# An antibody Fv against a bacterial DUF6948 domain-containing protein

The starting design is an antibody Fv that sits across a patch of strands and loops on its target, a bacterial DUF6948 domain-containing protein. All structures and binding effects here are computed rather than measured, and may be mistaken.

Target sequence: MADTVTADDNWVGKYVIVRCRDAGVHAGVLKSRGERACELTDARRLWYWKPANKAAFLSGVATEGLHGDSKIGAPVDIVLTENCEIIACTETAEQSIRALASHPGR

Starting design: VH: QVQLVQSGAEVKKPGASVKVSCKASGYRIGLYMMNWMRQAPGQGLEWMGWIYQDDDYKKYADKFQGRVTFTLDTSISTAYMELSRLRSDDTAVYYCARGDPDTHSFEYWGQGTLVTVSS VL: DVVMTQSPLSLPVTLGQPASISCRSSQSIEDKDGYTDLHWYLQKPGQSPQLLIYKVSNRASGVPDRFSGSGSGTDFTLKISRVEAEDVGVYYCMQERDLSATFGQGTKLEIK

In silico complex, binder last:
Amino acid sequence: MADTVTADDNWVGKYVIVRCRDAGVHAGVLKSRGERACELTDARRLWYWKPANKAAFLSGVATEGLHGDSKIGAPVDIVLTENCEIIACTETAEQSIRALASHPGR
Amino acid sequence: QVQLVQSGAEVKKPGASVKVSCKASGYRIGLYMMNWMRQAPGQGLEWMGWIYQDDDYKKYADKFQGRVTFTLDTSISTAYMELSRLRSDDTAVYYCARGDPDTHSFEYWGQGTLVTVSS
Amino acid sequence: DVVMTQSPLSLPVTLGQPASISCRSSQSIEDKDGYTDLHWYLQKPGQSPQLLIYKVSNRASGVPDRFSGSGSGTDFTLKISRVEAEDVGVYYCMQERDLSATFGQGTKLEIK
């Protein structure tokens, strides 16, 4: 990606949650971002989720992680377009999300 | 902006199969669970199951296991429900509805498809 | 399997008066951390169902504040503080647990 208005992006390298208009919600490592797009590595799609520890909303997932009943996809590297928000995760939330097994489908 | 548009009414004989389509617009089908319900005349709603992402991610309610098949064709943004070995008590309006990954509820519903099973 | 039982099944109400609909599950639908996926839908005559309340007490977008939900464990209630003509239809509770859903039988609300 060509350099943008911001040469230093202190969000790159953070574990983030990204909500997109069309592509849903993903958690992964922010590799790069543009105006309305981003690249994530080790990204997992949250297709059915509950925050851990009775937290609320996506910010609750970003701070506390995912409840064990949540269903998320296997890690992939992905480019997301039309992102609406990017939320930095705590270390606790990152560990929670990374530890969750992929839902096998049945 | 999200819309689910279902195929038209069908009349079938006992023992036949029916395939109902549900075309999605305003979002990418397969990124959200697609649920199927039915409602017999004068009766309540009955959940039939869901499909997500592709044909390998699905669940059928026990009552329909072995008779129902859900599929997706993402290239034309369409979900399908096929019910086989039809009986007269399968006469119902069949609905698709999008599941929400956060609320776990169904905010967007198709308009319904009447399937009539008669001799 | 979880069985959802609604009462009453038929609810005639005078315009402007309150209405209350009960939904009871055959077993607790609350998960170990207190989350409860109990939702309410309204099906107006000739229409598809529409979401009213999700997760016990949260109003869906565009739903008037005269609708409220409450309950826990196995007992849940939908209340309408002042019934209007547009509220006519069949009300369904629905539980969801581990990606399986069950509807109640429905409560038909009509103006008497």

Binder residues are marked HC (heavy chain) or LC (light chain), and residues without a chain label belong to the target. Numbering is sequential along each chain.

The site centres on the target's Trp47, Tyr48 and Trp49. HC Met33, HC Trp50, HC Tyr52, HC Pro101 and LC Leu99 gather around Trp47, while CDR-H3 hydrogen-bonds to the Trp49 backbone. Around this centre, CDR-H1 meets Ala23 and Arg45, CDR-H2 reaches the target's C-terminal tail, and the light chain forms salt bridges with Lys50 and Lys71. Each variant is built on the current lead, initially this design, and compared with it.

## The residues around Trp47

Predicted summary for HC Y52P with LC D37K: a large setback. In the lead, HC Tyr52 rests against Trp47, and LC Asp37 grazes Tyr48 and Lys50. The variant cannot be placed reliably on the target, so any explanation is inference. Proline removes an aromatic ring and may distort CDR-H2, while the new lysine may repel Lys50.

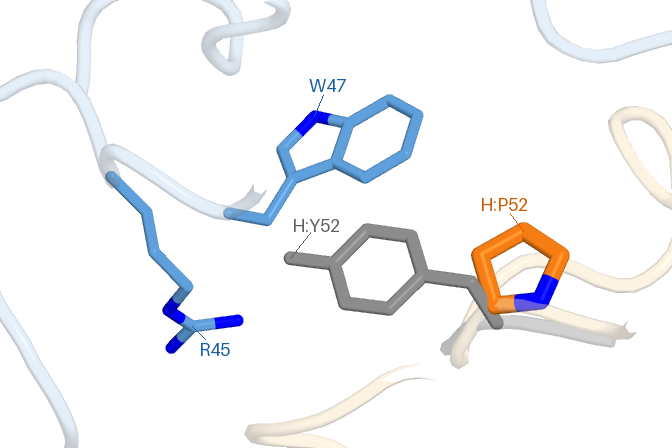
HC Y52P is laid onto the lead's pose near target Arg45 and Trp47, with the old side chain gray, the new one orange and target residues blue. Here and below, any dashes link polar atoms that lie close in one sampled model; the text follows the consensus of the predictions, so the two can differ.

Modeling suggests that, upon HC L31T and LC L99Y, the binder loses much of its affinity. HC Leu31 lies against Ala23 and Arg45, and LC Leu99 fits among Trp47, Tyr48 and Lys71. No dependable complex emerges for the variant. Tyrosine may be too bulky for that niche, though threonine could also contribute.

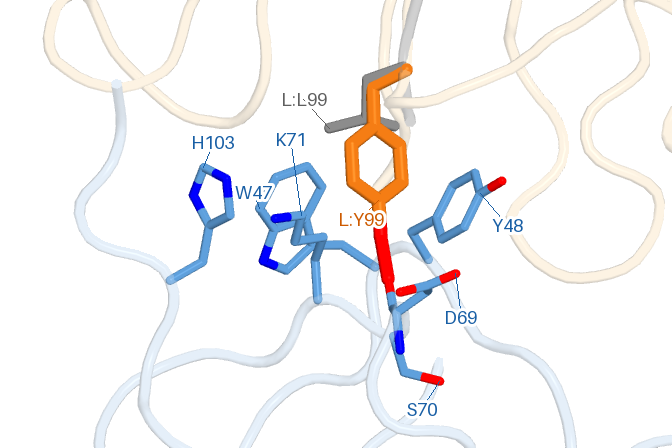
LC L99Y is shown among target Trp47, Tyr48 and Lys71.

With HC L31N and HC Y57N installed, the Fv is expected to prove a roughly equivalent binder. HC Asn31 keeps the leucine's packing and adds hydrogen bonding to Arg45. HC Tyr57 bonds to the His103 backbone and covers Pro104 and Gly105, whereas HC Asn57 bonds to His103 and leans on it and Trp47. New polar contacts may only repay the cost of shedding water. The lead is unchanged.

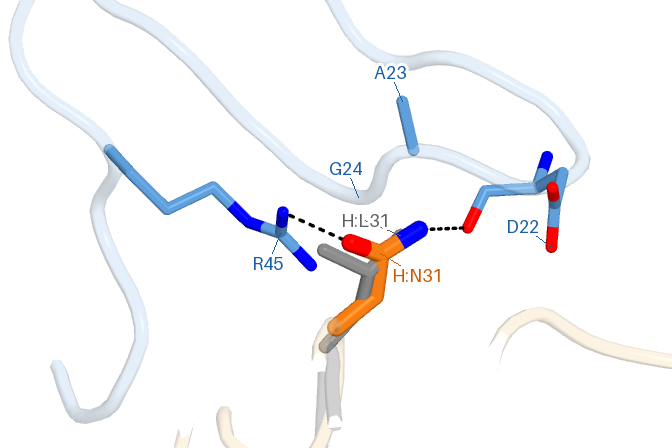
HC L31N is shown beside target Ala23 and Arg45.

## CDR-H3 and the surrounding loops

Should HC H104W and LC D33T be adopted, the target is predicted to be held far more weakly. HC His104 touches Tyr48 and Lys50 and hydrogen-bonds to the Trp49 backbone, while LC Asp33 bonds to His67. The variant's position is uncertain, but tryptophan may not fit the histidine's space, and threonine may miss His67.

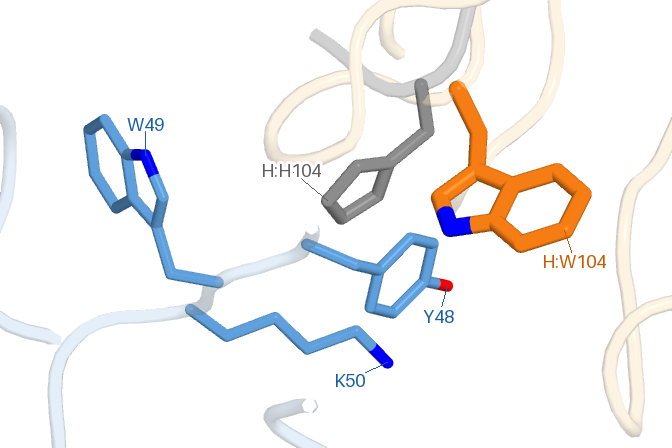
HC H104W is laid onto the lead's pose beside target Tyr48, Trp49 and Lys50.

HC Y57Q with HC P101W appears strongly detrimental to predicted binding. HC Pro101 presses on Trp47 and pairs its backbone with that of Trp49. No trustworthy pose remains to inspect, but replacing the rigid proline could unsettle this pairing, and glutamine may alter the tyrosine's contacts with the tail.

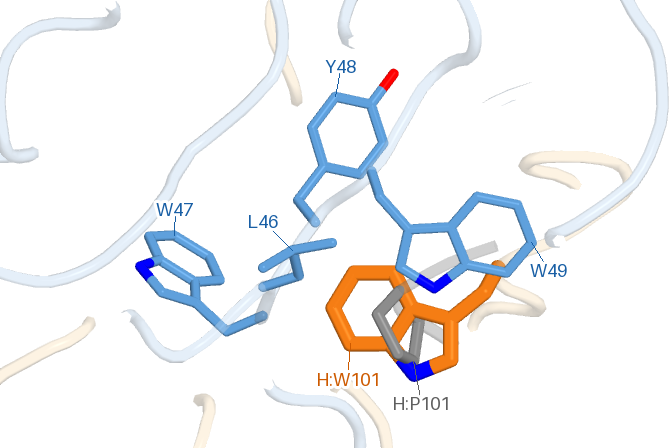
HC P101W is shown along target Leu46 to Trp49.

The binder with HC L31P and HC W50Y roughly matches the current lead in computed binding, and is not carried forward. HC Pro31 still meets Ala23 and Arg45. HC Tyr50 only brushes Trp47 and His103, where the tryptophan packs against Trp47. That packing may be dispensable, unless the proline compensates for it.

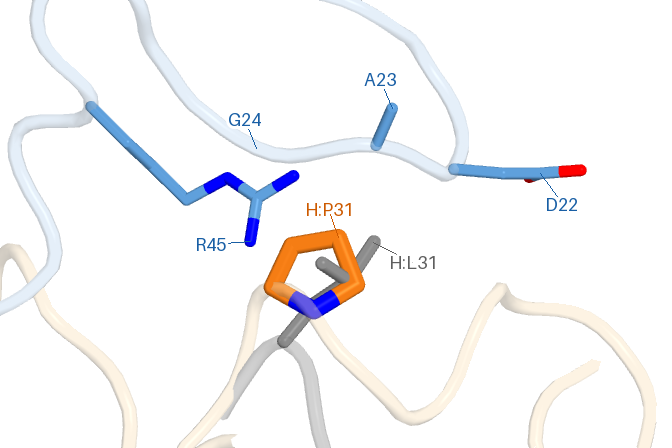
HC L31P is shown near target Ala23 and Arg45.

Predicted summary for HC Y57W with HC H104L: a major setback. Leucine cannot make the side-chain hydrogen bond from HC His104 to Trp49, and tryptophan puts a larger ring against the tail. Either might matter, and the modelled complex is too uncertain to separate them.

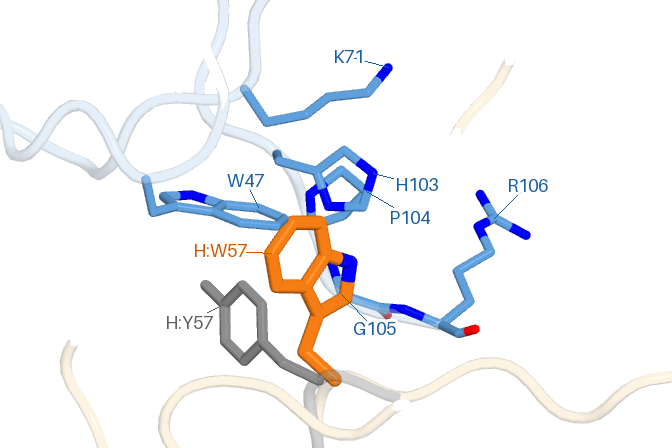
HC Y57W is laid onto the lead's pose by target His103, Pro104 and Gly105.

Modeling suggests that affinity falls sharply upon HC L31N and LC D37I. No clear binding mode is found. Because HC L31N is tolerated alongside HC Y57N, suspicion falls on LC D37I, though it is not tested alone. Despite its faint contacts, LC Asp37 may supply useful negative charge near Lys50 or support the binder's own loops.

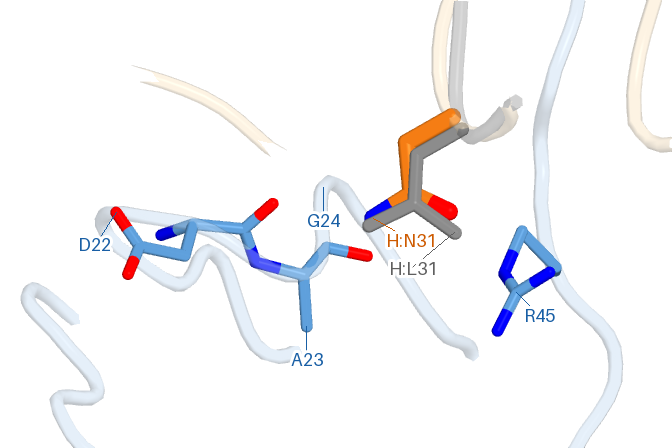
HC L31N is laid onto the lead's pose near target Ala23 and Arg45.

With HC Y52R and HC D102P installed, the Fv is expected to prove a far inferior binder. The original residues lie against Trp47 and Trp49 respectively, and their replacements cannot be located with confidence. Arginine would bring positive charge near Arg45, and a proline directly after HC Pro101 could strain CDR-H3.

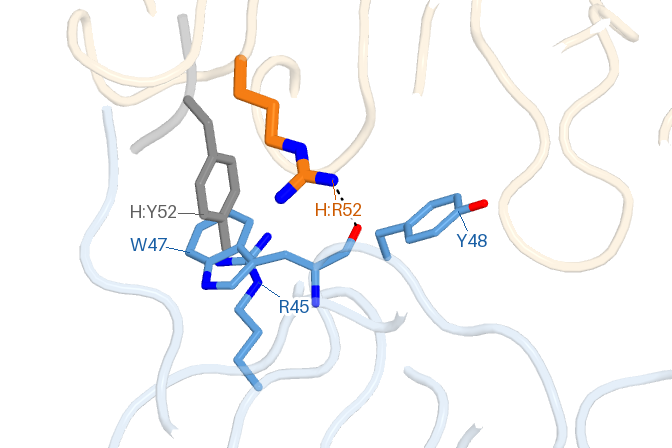
HC Y52R is shown with target Arg45, Trp47 and Tyr48.

Should HC Y52F and HC D102L be adopted, the modelled hold on the target becomes much weaker. Both new side chains could in principle still pack against the tryptophans, so the old contacts do not explain this, and the variant has no reliable pose. The lost hydroxyl or the lost negative charge may matter.

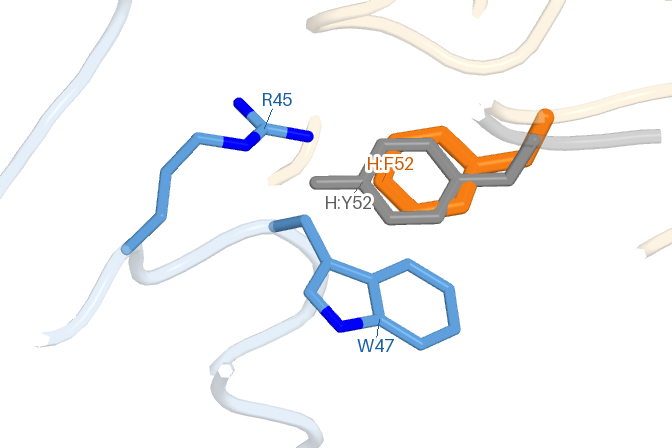
HC Y52F is shown beside target Arg45 and Trp47.

HC P101W with LC L99W appears highly detrimental to computed binding. Both original residues touch Trp47, and LC Leu99 also meets Tyr48 and Lys71. The prediction settles on no convincing arrangement, plausibly because the large indole rings crowd a centre already full of aromatic side chains.

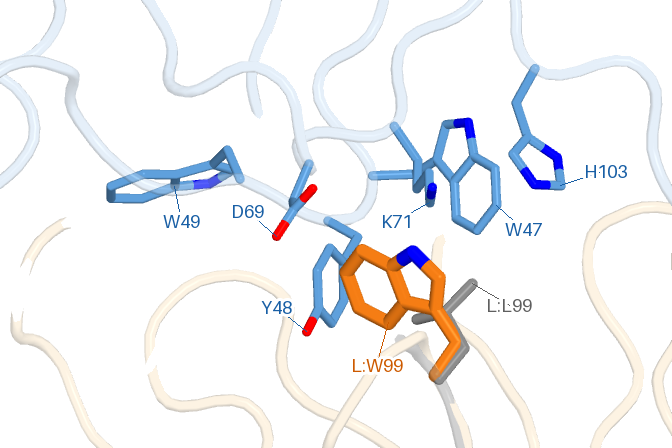
LC L99W is laid onto the lead's pose among target Trp47, Tyr48 and Lys71.

## The target's tail and the Lys50 loop

The binder with HC Y57A and HC K59R is predicted to roughly match the current lead, which stays in place. HC Ala57 keeps only the contact with Gly105. HC Arg59 hydrogen-bonds to the backbone of Arg106, a residue the lysine scarcely reaches. The gain may offset the loss, or the tyrosine may simply contribute little.

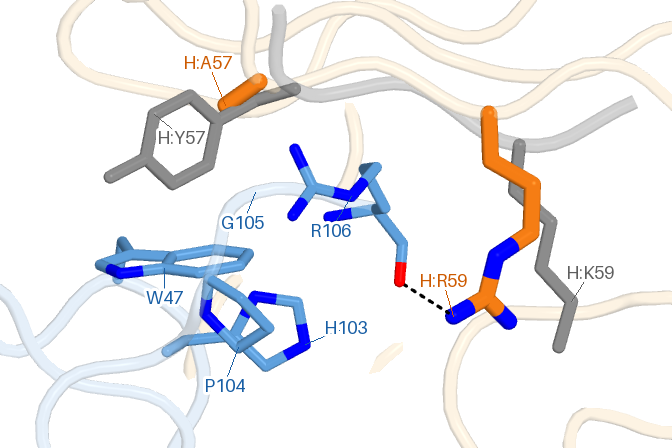
HC Y57A and HC K59R are shown with target Trp47 and His103 to Arg106.

Predicted summary for HC H104L with LC Y35L: a severe setback. In the lead, LC Tyr35 lies against Lys50, Lys54 and His67 and bonds to the backbones of Pro51 and Ala55. Leucine offers neither ring nor hydroxyl there, and HC His104 is again removed. Without a credible pose, the blame cannot be divided.

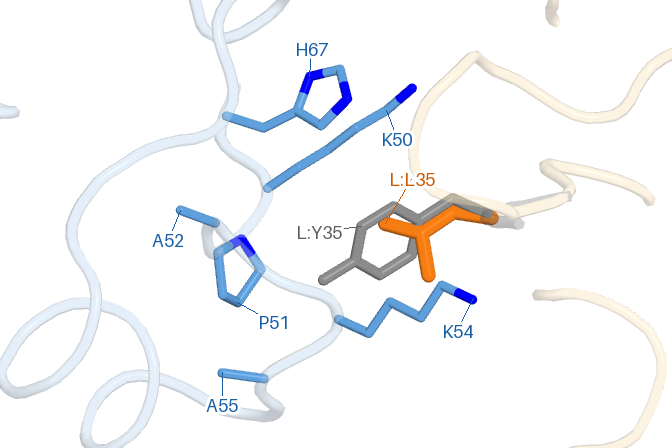
LC Y35L is laid onto the lead's pose by target Lys50, Pro51, Lys54, Ala55 and His67.

Modeling suggests that, upon HC L31M and LC Y35F, the binder retains about the same affinity, so the lead stands. HC Met31 packs as leucine does. LC Phe35 gives up the tyrosine's hydrogen bonds and touches only Lys54. The contacts do not explain why this costs so little, but the hydroxyl seems inessential in this pairing.

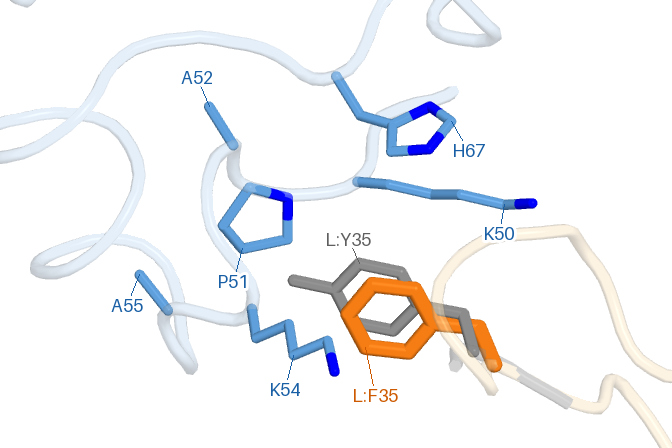
LC Y35F is shown with target Lys50, Pro51, Lys54, Ala55 and His67.

## The patch around Ala23, Arg45 and Arg19

With HC L31F and HC Y57L installed, the Fv is expected to prove a far superior binder, and it becomes the current lead. HC Phe31 keeps Ala23 and Arg45 and also reaches His26. HC Leu57 packs against His103 and Gly105 without the tyrosine's hydrogen bond. Elsewhere, HC Asp102 gains a salt bridge with Arg19. A flat ring plausibly covers the Ala23 patch better than the earlier side chains, although neither mutation is tested alone.

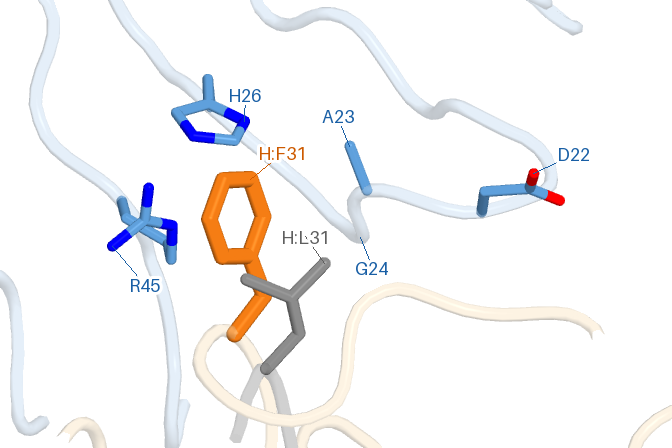
HC L31F is shown against target Ala23, His26 and Arg45.

Should HC R28V and HC H104L be added to this new lead, the target is predicted to be held far more weakly. HC Arg28 lies along Asp22 and Ala23 and shares a backbone hydrogen bond with Asp22, an arrangement that a short, branched valine might disturb. The variant has no well-defined pose. Every variant lacking HC His104 fares badly, which implicates that residue without isolating it.

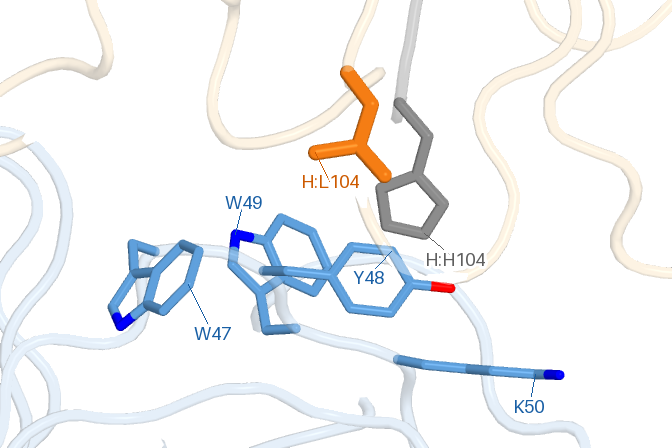
HC H104L is shown along target Trp47 to Lys50.

HC F31S with LC D31S appears detrimental to predicted binding. HC Ser31 still touches Ala23 and Arg45 and bonds to the Ala23 backbone, but loses His26. LC Ser31 drops the salt bridge with Lys50, along with an unfavorable approach to Asp69. Elsewhere, HC Arg28 stops packing against Asp22 and nears the like-charged Arg45, HC Tyr32 loses its bond to Gly24, and the Arg19 salt bridge disappears. A new contact between HC Asp56 and Arg106 seems insufficient compensation.

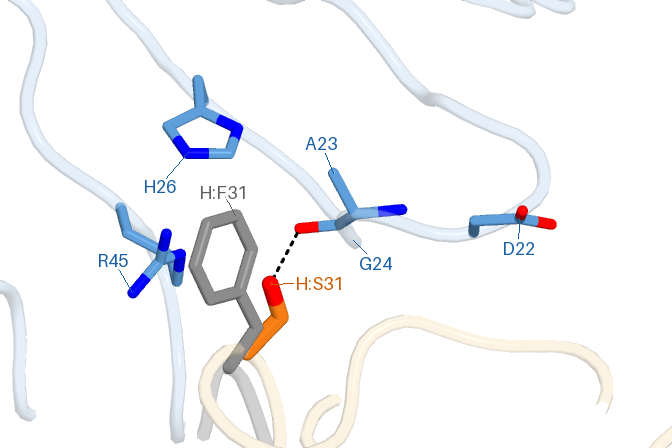
HC F31S is shown near target Ala23, His26 and Arg45.

The binder with HC Q53E and HC D102E is predicted to outbind the current lead, and replaces it. HC Gln53 has no stable target contact, whereas HC Glu53 forms a salt bridge with Arg45. HC Glu102 preserves the aspartate's bridge to Arg19 and its packing against Trp49, while LC Tyr35 loses packing against Pro51. The added charge pair is a plausible cause, but the longer acid at HC 102 may also help.

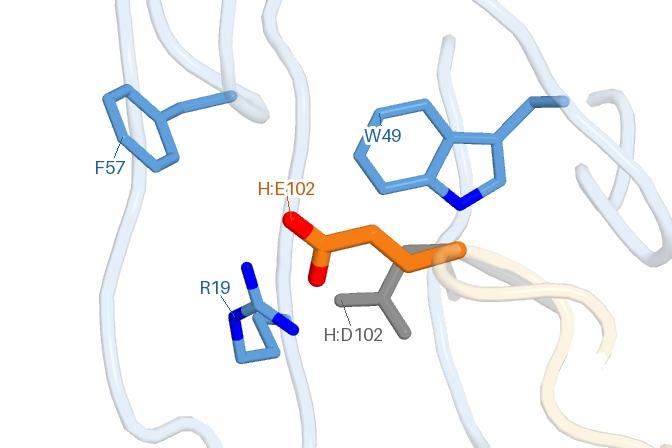
HC D102E is shown with target Arg19, Trp49 and Phe57.

## The interface as a whole

The best design overall carries HC L31F, HC Q53E, HC Y57L and HC D102E, with the light chain unchanged. Its interface is modelled with confidence, and its predicted binding is far better than that of the starting design.

Final design: VH: QVQLVQSGAEVKKPGASVKVSCKASGYRIGFYMMNWMRQAPGQGLEWMGWIYEDDDLKKYADKFQGRVTFTLDTSISTAYMELSRLRSDDTAVYYCARGDPETHSFEYWGQGTLVTVSS VL: DVVMTQSPLSLPVTLGQPASISCRSSQSIEDKDGYTDLHWYLQKPGQSPQLLIYKVSNRASGVPDRFSGSGSGTDFTLKISRVEAEDVGVYYCMQERDLSATFGQGTKLEIK

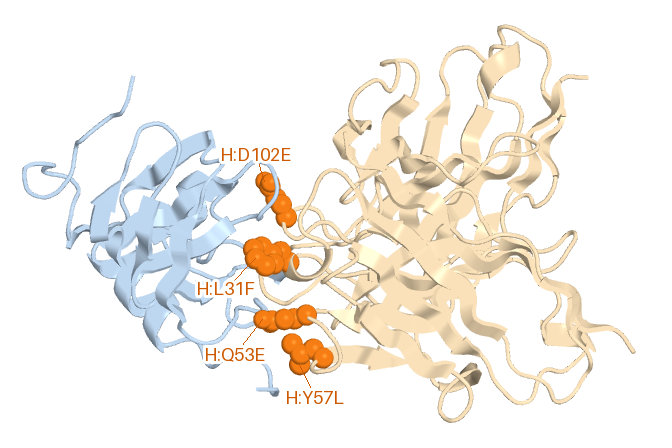
The whole final complex shows the target in pale blue and the binder in pale orange, with side chains that differ from the start as orange spheres.

At the centre, the predictions favor a close-fitting collar around Trp47 and hydrogen bonds to the Trp49 backbone. That means keeping HC Tyr52, HC Pro101, HC His104 and LC Leu99, with the caution that all the evidence comes from paired mutations. HC Tyr52 also hydrogen-bonds to Arg45 in the final model, a possible reason to keep its hydroxyl.

Around that centre, they favor an aromatic ring at HC 31 against Ala23, His26 and Arg45, together with leucine at HC 57. They also favor acids facing the target's basic residues: HC Glu53 for Arg45, HC Glu102 for Arg19, and LC Asp31 and LC Asp37 near Lys50. The tail contacts and the LC Tyr35 hydroxyl look more forgiving. The changes the predictions discourage are large rings at HC 101, HC 104 or LC 99, leucine in place of HC His104, and neutral or positive replacements for those acids.